Nanobody mutations against a Microviridae nonstructural protein

The target was a nonstructural protein from unclassified Microviridae, possibly a single domain of it: MEPQRKGIYAVRDLVADYILSGLIMENTDAPAIRAFHDALANPQSMLAQHPKDYVLLDLGEINLDTGVIIGATPIIIATGSSWLEQKERAEL

The starting nanobody, numbered sequentially along its chain, was: DVQLQESGGGSVQAGGSLTLSCTASGLIYRSDPMGWYRQAPGKERELIATILDDGRTSYKDSVQGRFIITRDNTGDNTKSTVTLQMNRLKPEDTAVYYCNTLFGYPEDLTWGQGTRVTVSS

Predicted complex (target, then binder):
């Protein structure tokens, strides 16, 4: 049986003050954070140009059996600023 | 390394209030994004409140409107103090509460002892 739910995540641009198009669906926060970090590390992505401008939000979940989406008040679960700081420390 | 010390926990009746404090040392960055987490018995630790360097906050729905995260950004770059004001407490808020940075993956973070909050009906 397929999993019944996935989390719904998105990236917010703190400078433009809106959510970027493209939702991220992952089972838990950890893979969503990994996907966000991978995007920050990808020089082809806009996130890599200004990593400090972006945060990752948890927006709710989707029931994979029914397609029902249950939204939640967005909570920030990762930041581009923290990723950049961690990356710079590791490269020293 | 970051050293975290949570305090302010205790036992209260439903409807009551508590204020938790978190002192993070070993981090020199008073501007690091910080969060409060909680872990109820038999459950995974969950992030419930965040505060960014510019003061923006966010909350899980289960605590939105009842909990307030704040940060003391005064003076000392060797310490960061973050506070969680918890109002209208419910029995489901019973948990050990932890603070940490939003630095890296949650599973890679070094955790303090936490502070226990028990809310009786």
């Amino acid at each position: 049986m397929e999993p019944q739910r996935k989390g719904i995540y998105a990236v917010r641009d703190l400078v433009a003050d809106y959510i970027l198009s493209g939702l991220i669906m992952e089972n838990t926060d950890a893979p969503a954070i990994r996907a966000f970090h991978d995007a920050l590390a990808n020089p082809q992505s806009m996130l890599a140009q200004h990593p400090k401008d972006y945060v990752l939000l948890d927006l709710g979940e989707i029931n994979l059996d029914t397609g029902v989406i249950i939204g939640a008040t967005p909570i920030i679960i990762a930041t581009g600023s923290s990723w950049l700081e961690q990356k710079e420390r590791a490269e020293l | 390394d970051v050293q975290l010390q949570e305090s302010g926990g205790g036992s209260v009746q439903a409807g009551g209030s508590l204020t938790l404090s978190c002192t993070a040392s070993g981090l020199i960055y008073r501007s690091d994004p910080m969060g409060w987490y909680r872990q109820a018995p038999g459950k995974e630790r969950e992030l419930i409140a965040t505060i960014l360097d510019d003061g923006r906050t966010s909350y899980k729905d289960s605590v939105q409107g009842r909990f307030i995260i704040t940060r003391d950004n005064t003076g000392d770059n060797t310490k960061s103090t973050v506070t969680l004001q918890m109002n209208r407490l419910k029995p489901e808020d019973t948990a050990v509460y932890y603070c940490n940075t939003l630095f890296g993956y949650p599973e890679d973070l070094t955790w303090g002892q936490g502070t226990r909050v028990t809310v009786s009906s």

All structures and effects described here are predictions from modelling, and none has been checked by experiment.

The first mutant, L52M/P106L, changed two binder residues: L52 in CDR2, which lay against I76 on a target strand, and P106 in CDR3, which touched I33 on a target helix. Predicted affinity fell relative to the starting design, which remained the parent. The mutant could not be placed reliably on the target, so its contacts are unknown. Both mutations kept hydrophobic character but added flexibility, and either could have been responsible.

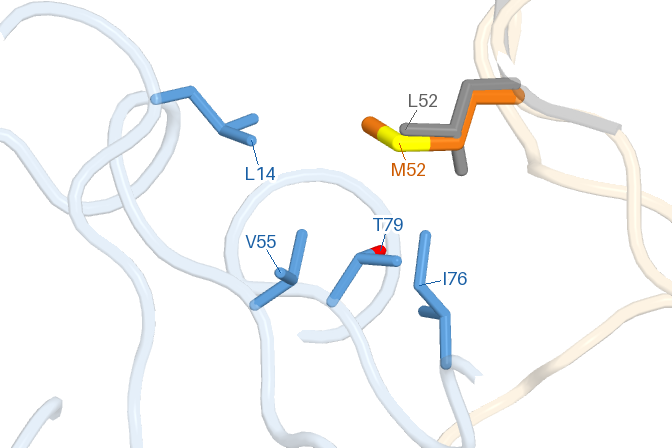
L52M is shown near target L14, V55, I76 and T79, with the old side chain gray, the new one orange and target residues blue. Only one of the repeated predictions is pictured each time, with dashes for its possible hydrogen bonds; the description keeps to bonds found in a majority of the models.

T50A/Y59Q altered CDR2, where T50 rested on target I75 and Y59 only grazed target T73, P74 and I75. The pair was expected to reduce affinity, and no dependable binding mode emerged. Alanine removes threonine's hydroxyl and methyl groups, while glutamine gives up an aromatic ring, so either could have loosened the fit along the target strand.

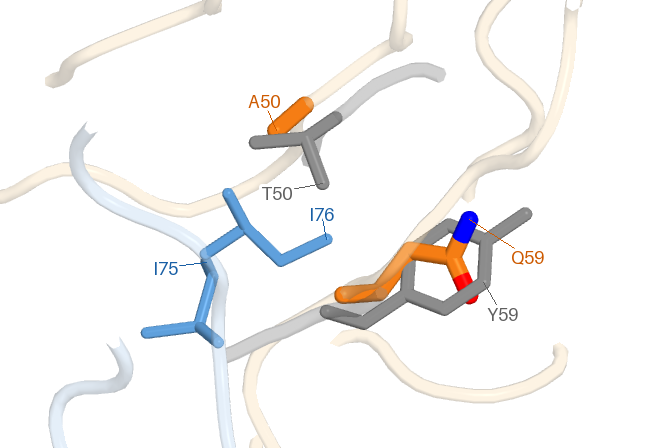
T50A/Y59Q is shown with target I75 and I76.

T50R changed only the threonine that touched target I75. It was predicted to weaken binding, and the model found no convincing arrangement of the complex. A long, charged side chain was probably a poor match for a stretch of target made of three consecutive isoleucines.

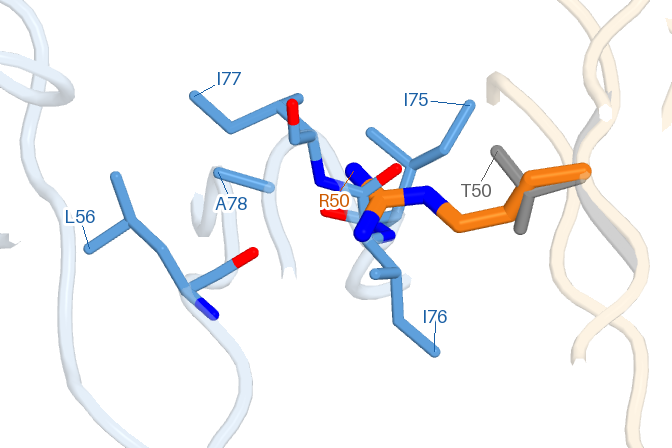
T50R is laid onto the parent's pose beside target L56, I75, I76, I77 and A78.

In Y29W/L102G, the residues replaced were Y29 in CDR1, which leaned on target E85, and L102 in CDR3, which brushed target I76, T79 and S82. This mutant was expected to be a weaker binder, and its position on the target was uncertain. The larger ring may have fitted poorly, or glycine may have removed useful hydrophobic bulk and loosened CDR3.

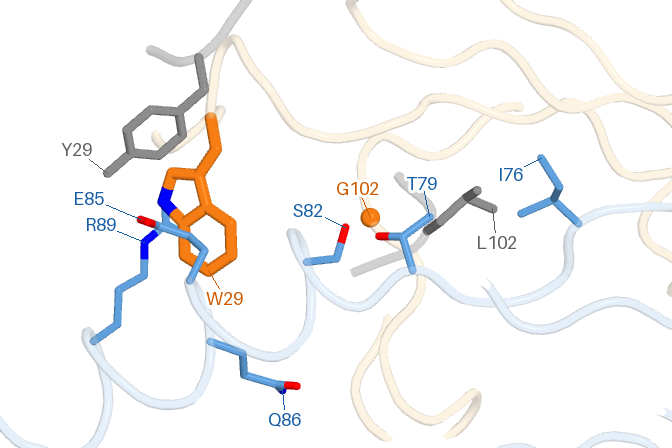
Y29W/L102G is overlaid on the parent's pose with target I76, T79, S82, E85, Q86 and R89.

Y29F/T50Y took the hydroxyl off the tyrosine next to target E85 and put a ring in place of the threonine next to target I75. Predicted affinity dropped, again without a trustworthy model of the complex. Crowding at position 50 was a plausible cause, although Y29F was never examined alone.

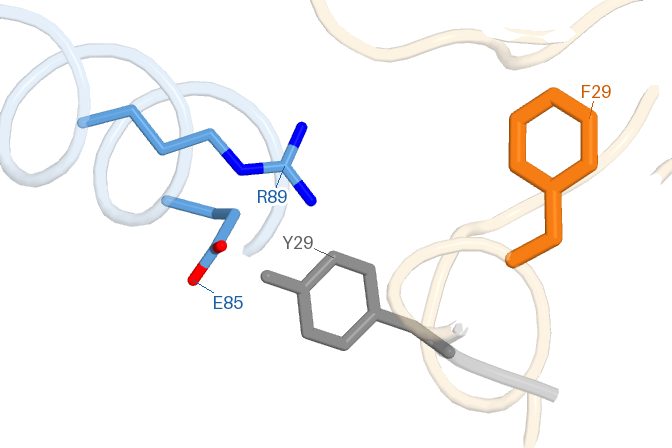
Y29F is placed on the parent's pose near target E85 and R89.

T50G/S58R replaced two CDR2 residues that touched target I75, with S58 also forming a hydrogen bond to the backbone of target I76. The combination was expected to hurt, and it yielded no reliable docked structure. Glycine has no side chain to pack, and arginine seems too long to reproduce serine's close approach to the strand.

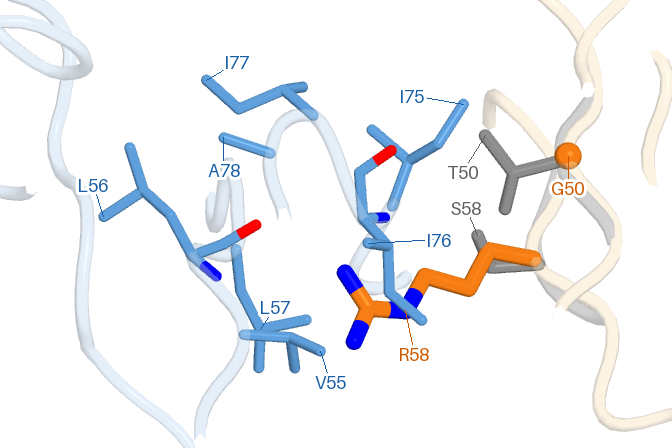
T50G/S58R is laid onto the parent's pose among target V55, L56, L57 and I75 to A78.

R56V/E107D involved binder R56 in CDR2, which lay against target L14 and hydrogen-bonded to its backbone, and E107 in CDR3, which just reached target A30. Predicted affinity was about unchanged, and the parent was kept. Neither new residue held a lasting contact with the target, suggesting that the original contacts contributed little in this parent.

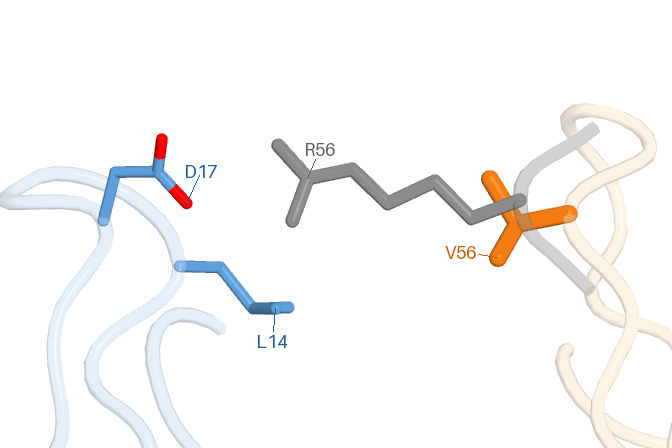
R56V is shown with target L14 and D17.

Y29T/L52H exchanged the tyrosine beside target E85 and the leucine beside target I76. It was predicted to weaken binding, and no clear binding mode was found. Threonine offers much less surface than tyrosine, and histidine is a more polar partner for isoleucine. Both mutants that replaced L52 had fared worse, hinting that leucine's shape mattered, but each carried a second mutation.

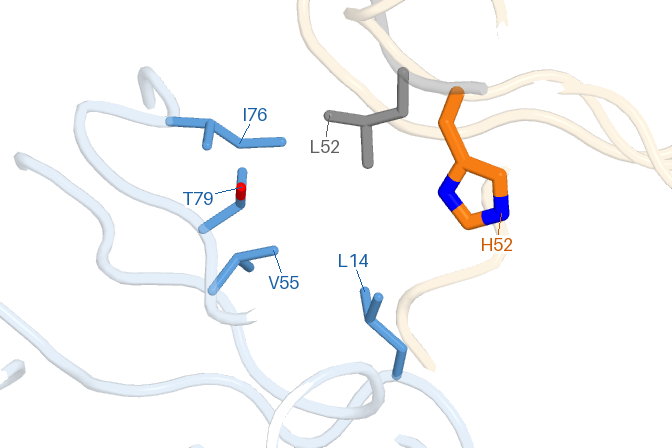
L52H is shown with target L14, V55, I76 and T79.

S31K/P33A lay in CDR1, where S31 had no persistent target contact and P33 sat against target T79. Predicted affinity rose, and this mutant became the parent. K31 only skimmed target E85, but the backbone of A33 formed a hydrogen bond to target S82. Binder T50 now rested on target I76 and hydrogen-bonded to its backbone. Replacing proline frees a backbone NH, which could explain the bond to S82, though the gain cannot be assigned to either mutation alone.

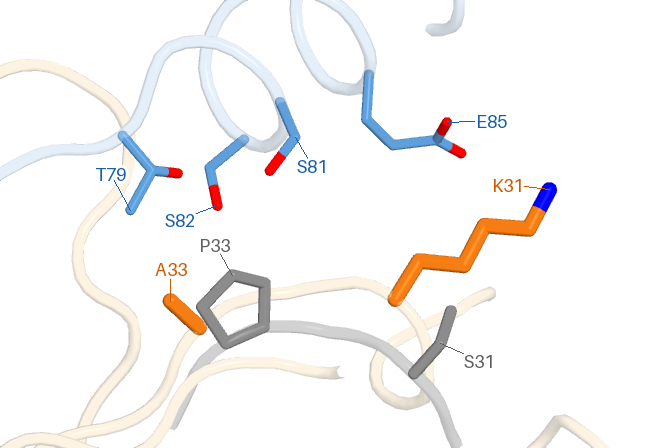
S31K/P33A is shown with target T79, S81, S82 and E85.

T50R/Y59V was made on this new parent, in which T50 both touched and hydrogen-bonded to target I76, and Y59 lightly met target T73, P74 and I75. It was expected to reduce affinity sharply, and the complex could not be modelled with confidence. Arginine had already been unfavorable alone, and here it probably also cost threonine's bond to the strand. The share due to Y59V is unknown.

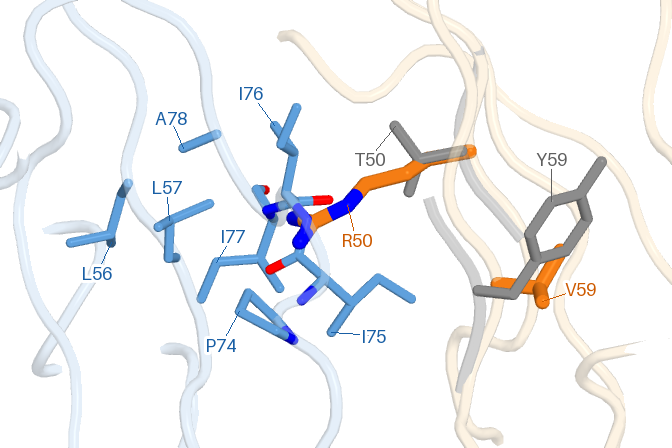
T50R/Y59V is overlaid on the parent's pose with target L56, L57 and P74 to A78.

T57A/F103P changed T57 in CDR2, which made no stable target contact, and F103 in CDR3, which lay against target S82 and Q86. The mutant was expected to be a much stronger binder and was carried forward as the parent. A57 stayed clear of the target, while P103 touched target I33. Binder L102 settled against target I76 and I77, and binder D32 gained a hydrogen bond to target Q86. Proline may have set CDR3 in a better-fitting shape, but an indirect effect of T57A cannot be excluded.

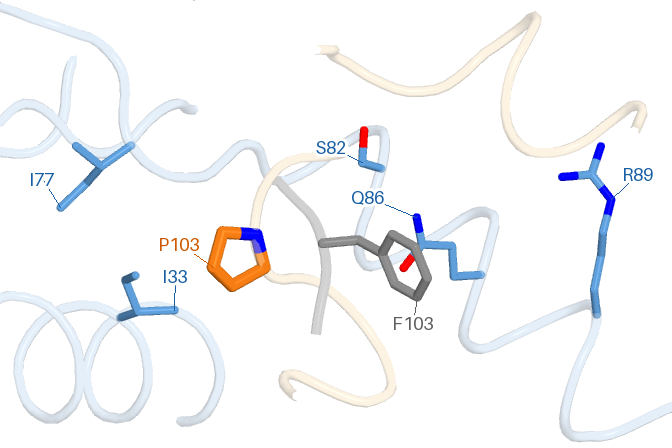
F103P is shown with target I33, I77, S82, Q86 and R89.

T50M/G104S replaced the threonine bonded to the backbone of target I76 and a CDR3 glycine in slight contact with target H37, W83 and Q86. Predicted affinity fell steeply, and the binder had no well-defined placement. Methionine cannot supply threonine's hydroxyl, and serine adds a side chain where there may have been no room. Either could account for the loss.

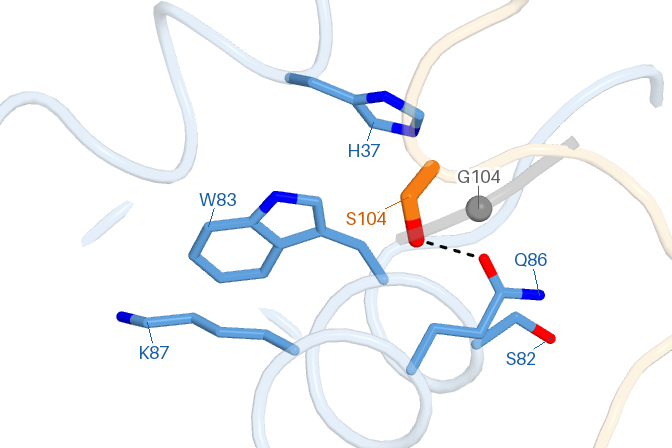
G104S is shown with target H37, S82, W83, Q86 and K87.

P103H replaced only the proline that touched target I33. It was expected to hurt considerably. H103 lay against target S82 and Q86, as phenylalanine had, and binder Y105 returned to its starting partners, target I33 and R34. Both Y105 and D32 lost hydrogen bonds to target Q86, and L102 lost contact with target A78. CDR3 appeared to have slipped back toward its earlier arrangement, supporting the idea that proline organized the loop.

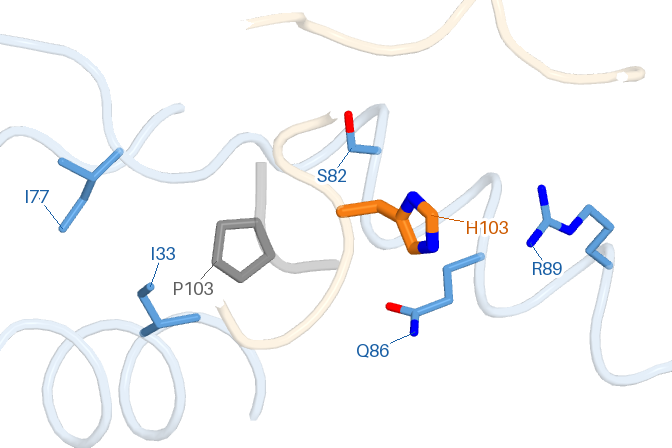
P103H is shown with target I33, I77, S82, Q86 and R89.

Y59N/E107F changed Y59, still only brushing target T73, P74 and I75, and E107, which in this parent formed a salt bridge with target R34 and touched and hydrogen-bonded to target H37. The pair was predicted to weaken binding. N59 kept the same faint contacts, F107 lay against target A30 and I33, and the bond from D32 to target Q86 disappeared. Trading a charge pair and a hydrogen bond for nonpolar contact was the likelier cause, although E107F was not isolated.

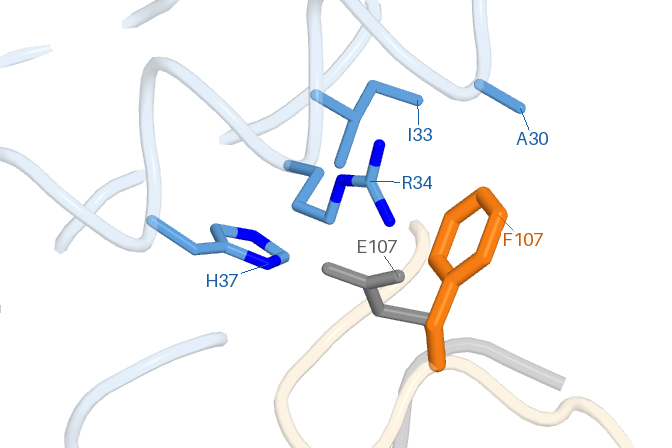
E107F is shown with target A30, I33, R34 and H37.

G104V put a branched side chain on the glycine that grazed target H37, W83 and Q86. Predicted affinity dropped greatly. V104 pressed against all three and target S82, and its backbone hydrogen-bonded to H37. However, Y105 lost its backbone bond to target Q86 and its contact with target K87, and D32 also lost its bond to Q86. The added bulk probably displaced the loop, costing more than the local contacts gained.

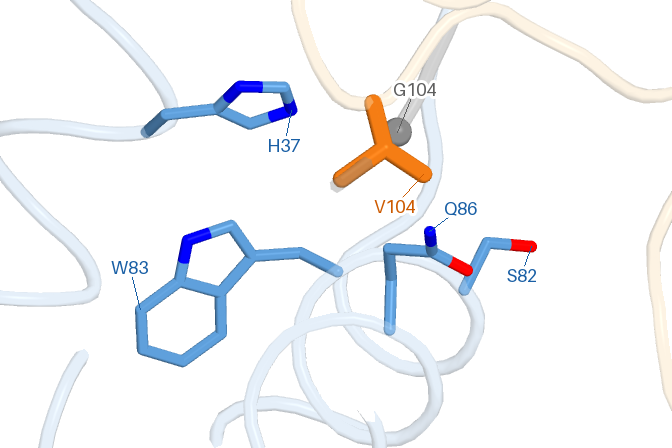
G104V is shown with target H37, S82, W83 and Q86.

G104T placed a polar side chain of similar size at the same glycine, next to target H37, W83 and Q86. This mutant was expected to be a far weaker binder. T104 contacted those three residues and hydrogen-bonded to Q86, yet Y105 and D32 lost the same interactions as with valine. Since polarity made little difference, the position probably required glycine's small size or its backbone freedom.

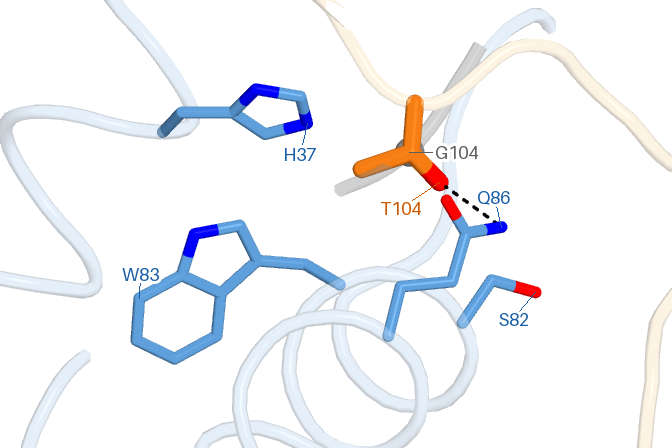
G104T is shown with target H37, S82, W83 and Q86.

R30N changed a binder arginine in CDR1 that had no lasting contact with the target. It was expected to enhance affinity and became the parent. N30 made no steady contact either, but the backbone of binder L27 gained a hydrogen bond to target R89, and E107 added close contact with target R34. The bond from D32 to target Q86 was lost, so it was apparently dispensable. The benefit seemed indirect: removing a positive charge may have helped CDR1 approach R89.

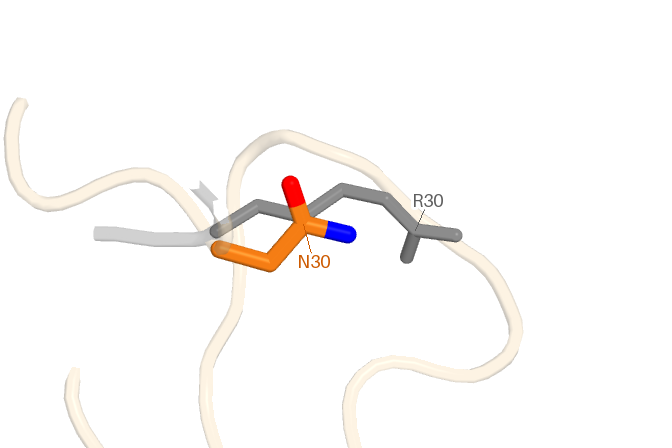
R30N is shown with no target residue near enough to be drawn.

S58V replaced the CDR2 serine that touched target I75 and hydrogen-bonded to the backbone of target I76. Predicted affinity fell, and the parent was retained. V58 lay against both isoleucines but made no hydrogen bond, and binder L27 and Y29 lost their contacts with target R89. Even beside hydrophobic side chains, a small hydroxyl that satisfied the strand's backbone seemed worth more than extra nonpolar surface.

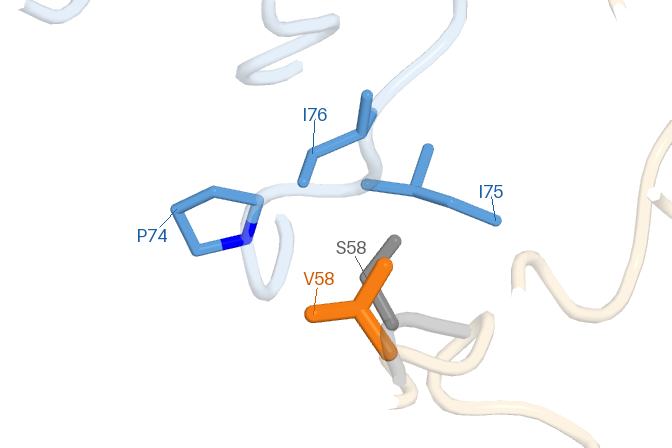
S58V is shown with target P74, I75 and I76.

The best design overall carried R30N/S31K/P33A/T57A/F103P. It was expected to be a much stronger binder than the starting nanobody, and its interface was modelled with confidence. Its sequence was: DVQLQESGGGSVQAGGSLTLSCTASGLIYNKDAMGWYRQAPGKERELIATILDDGRASYKDSVQGRFIITRDNTGDNTKSTVTLQMNRLKPEDTAVYYCNTLPGYPEDLTWGQGTRVTVSS

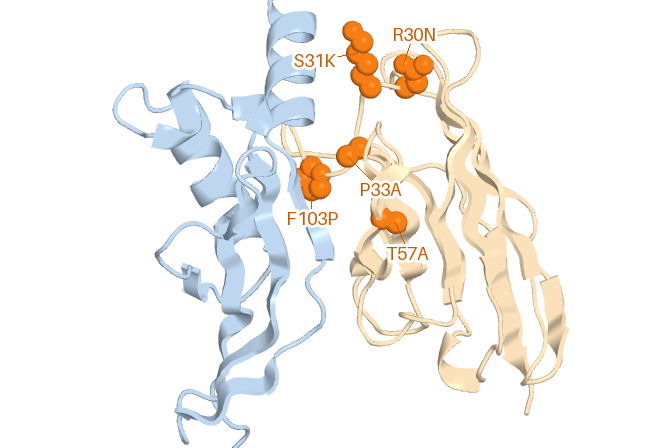
The whole final complex is shown with the target pale blue, the binder pale orange and side chains that differ from the start as orange spheres.

The predictions favored a binder that met the target's I75 to A78 strand with both hydrophobic and hydrogen-bonding groups. Binder L47, L52 and L102 covered its nonpolar side chains, while the small hydroxyl residues T50 and S58 bonded to the I76 backbone. Every mutant that changed T50 or S58 was predicted to bind more weakly, though most carried a second mutation. Nearby, framework K60 paired with target D58, and framework D61 bonded to target T73, but neither was varied.

Against the target helices, the models favored proline at binder position 103, touching target I33, and glycine at 104. That arrangement let binder Y105 lie along target W83, Q86, K87 and A90, with a backbone bond to Q86. An acidic residue at 107 suited target R34 and H37. In CDR1, the preferred design had alanine at 33, its backbone bonded to target S82, and asparagine at 30, while L27, Y29 and the acidic D32 gathered around target R89.

The predictions argued against arginine at binder position 50, loss of the hydroxyl at 58, a return to an aromatic ring at 103, and side chains at 104, even ones that added contacts of their own.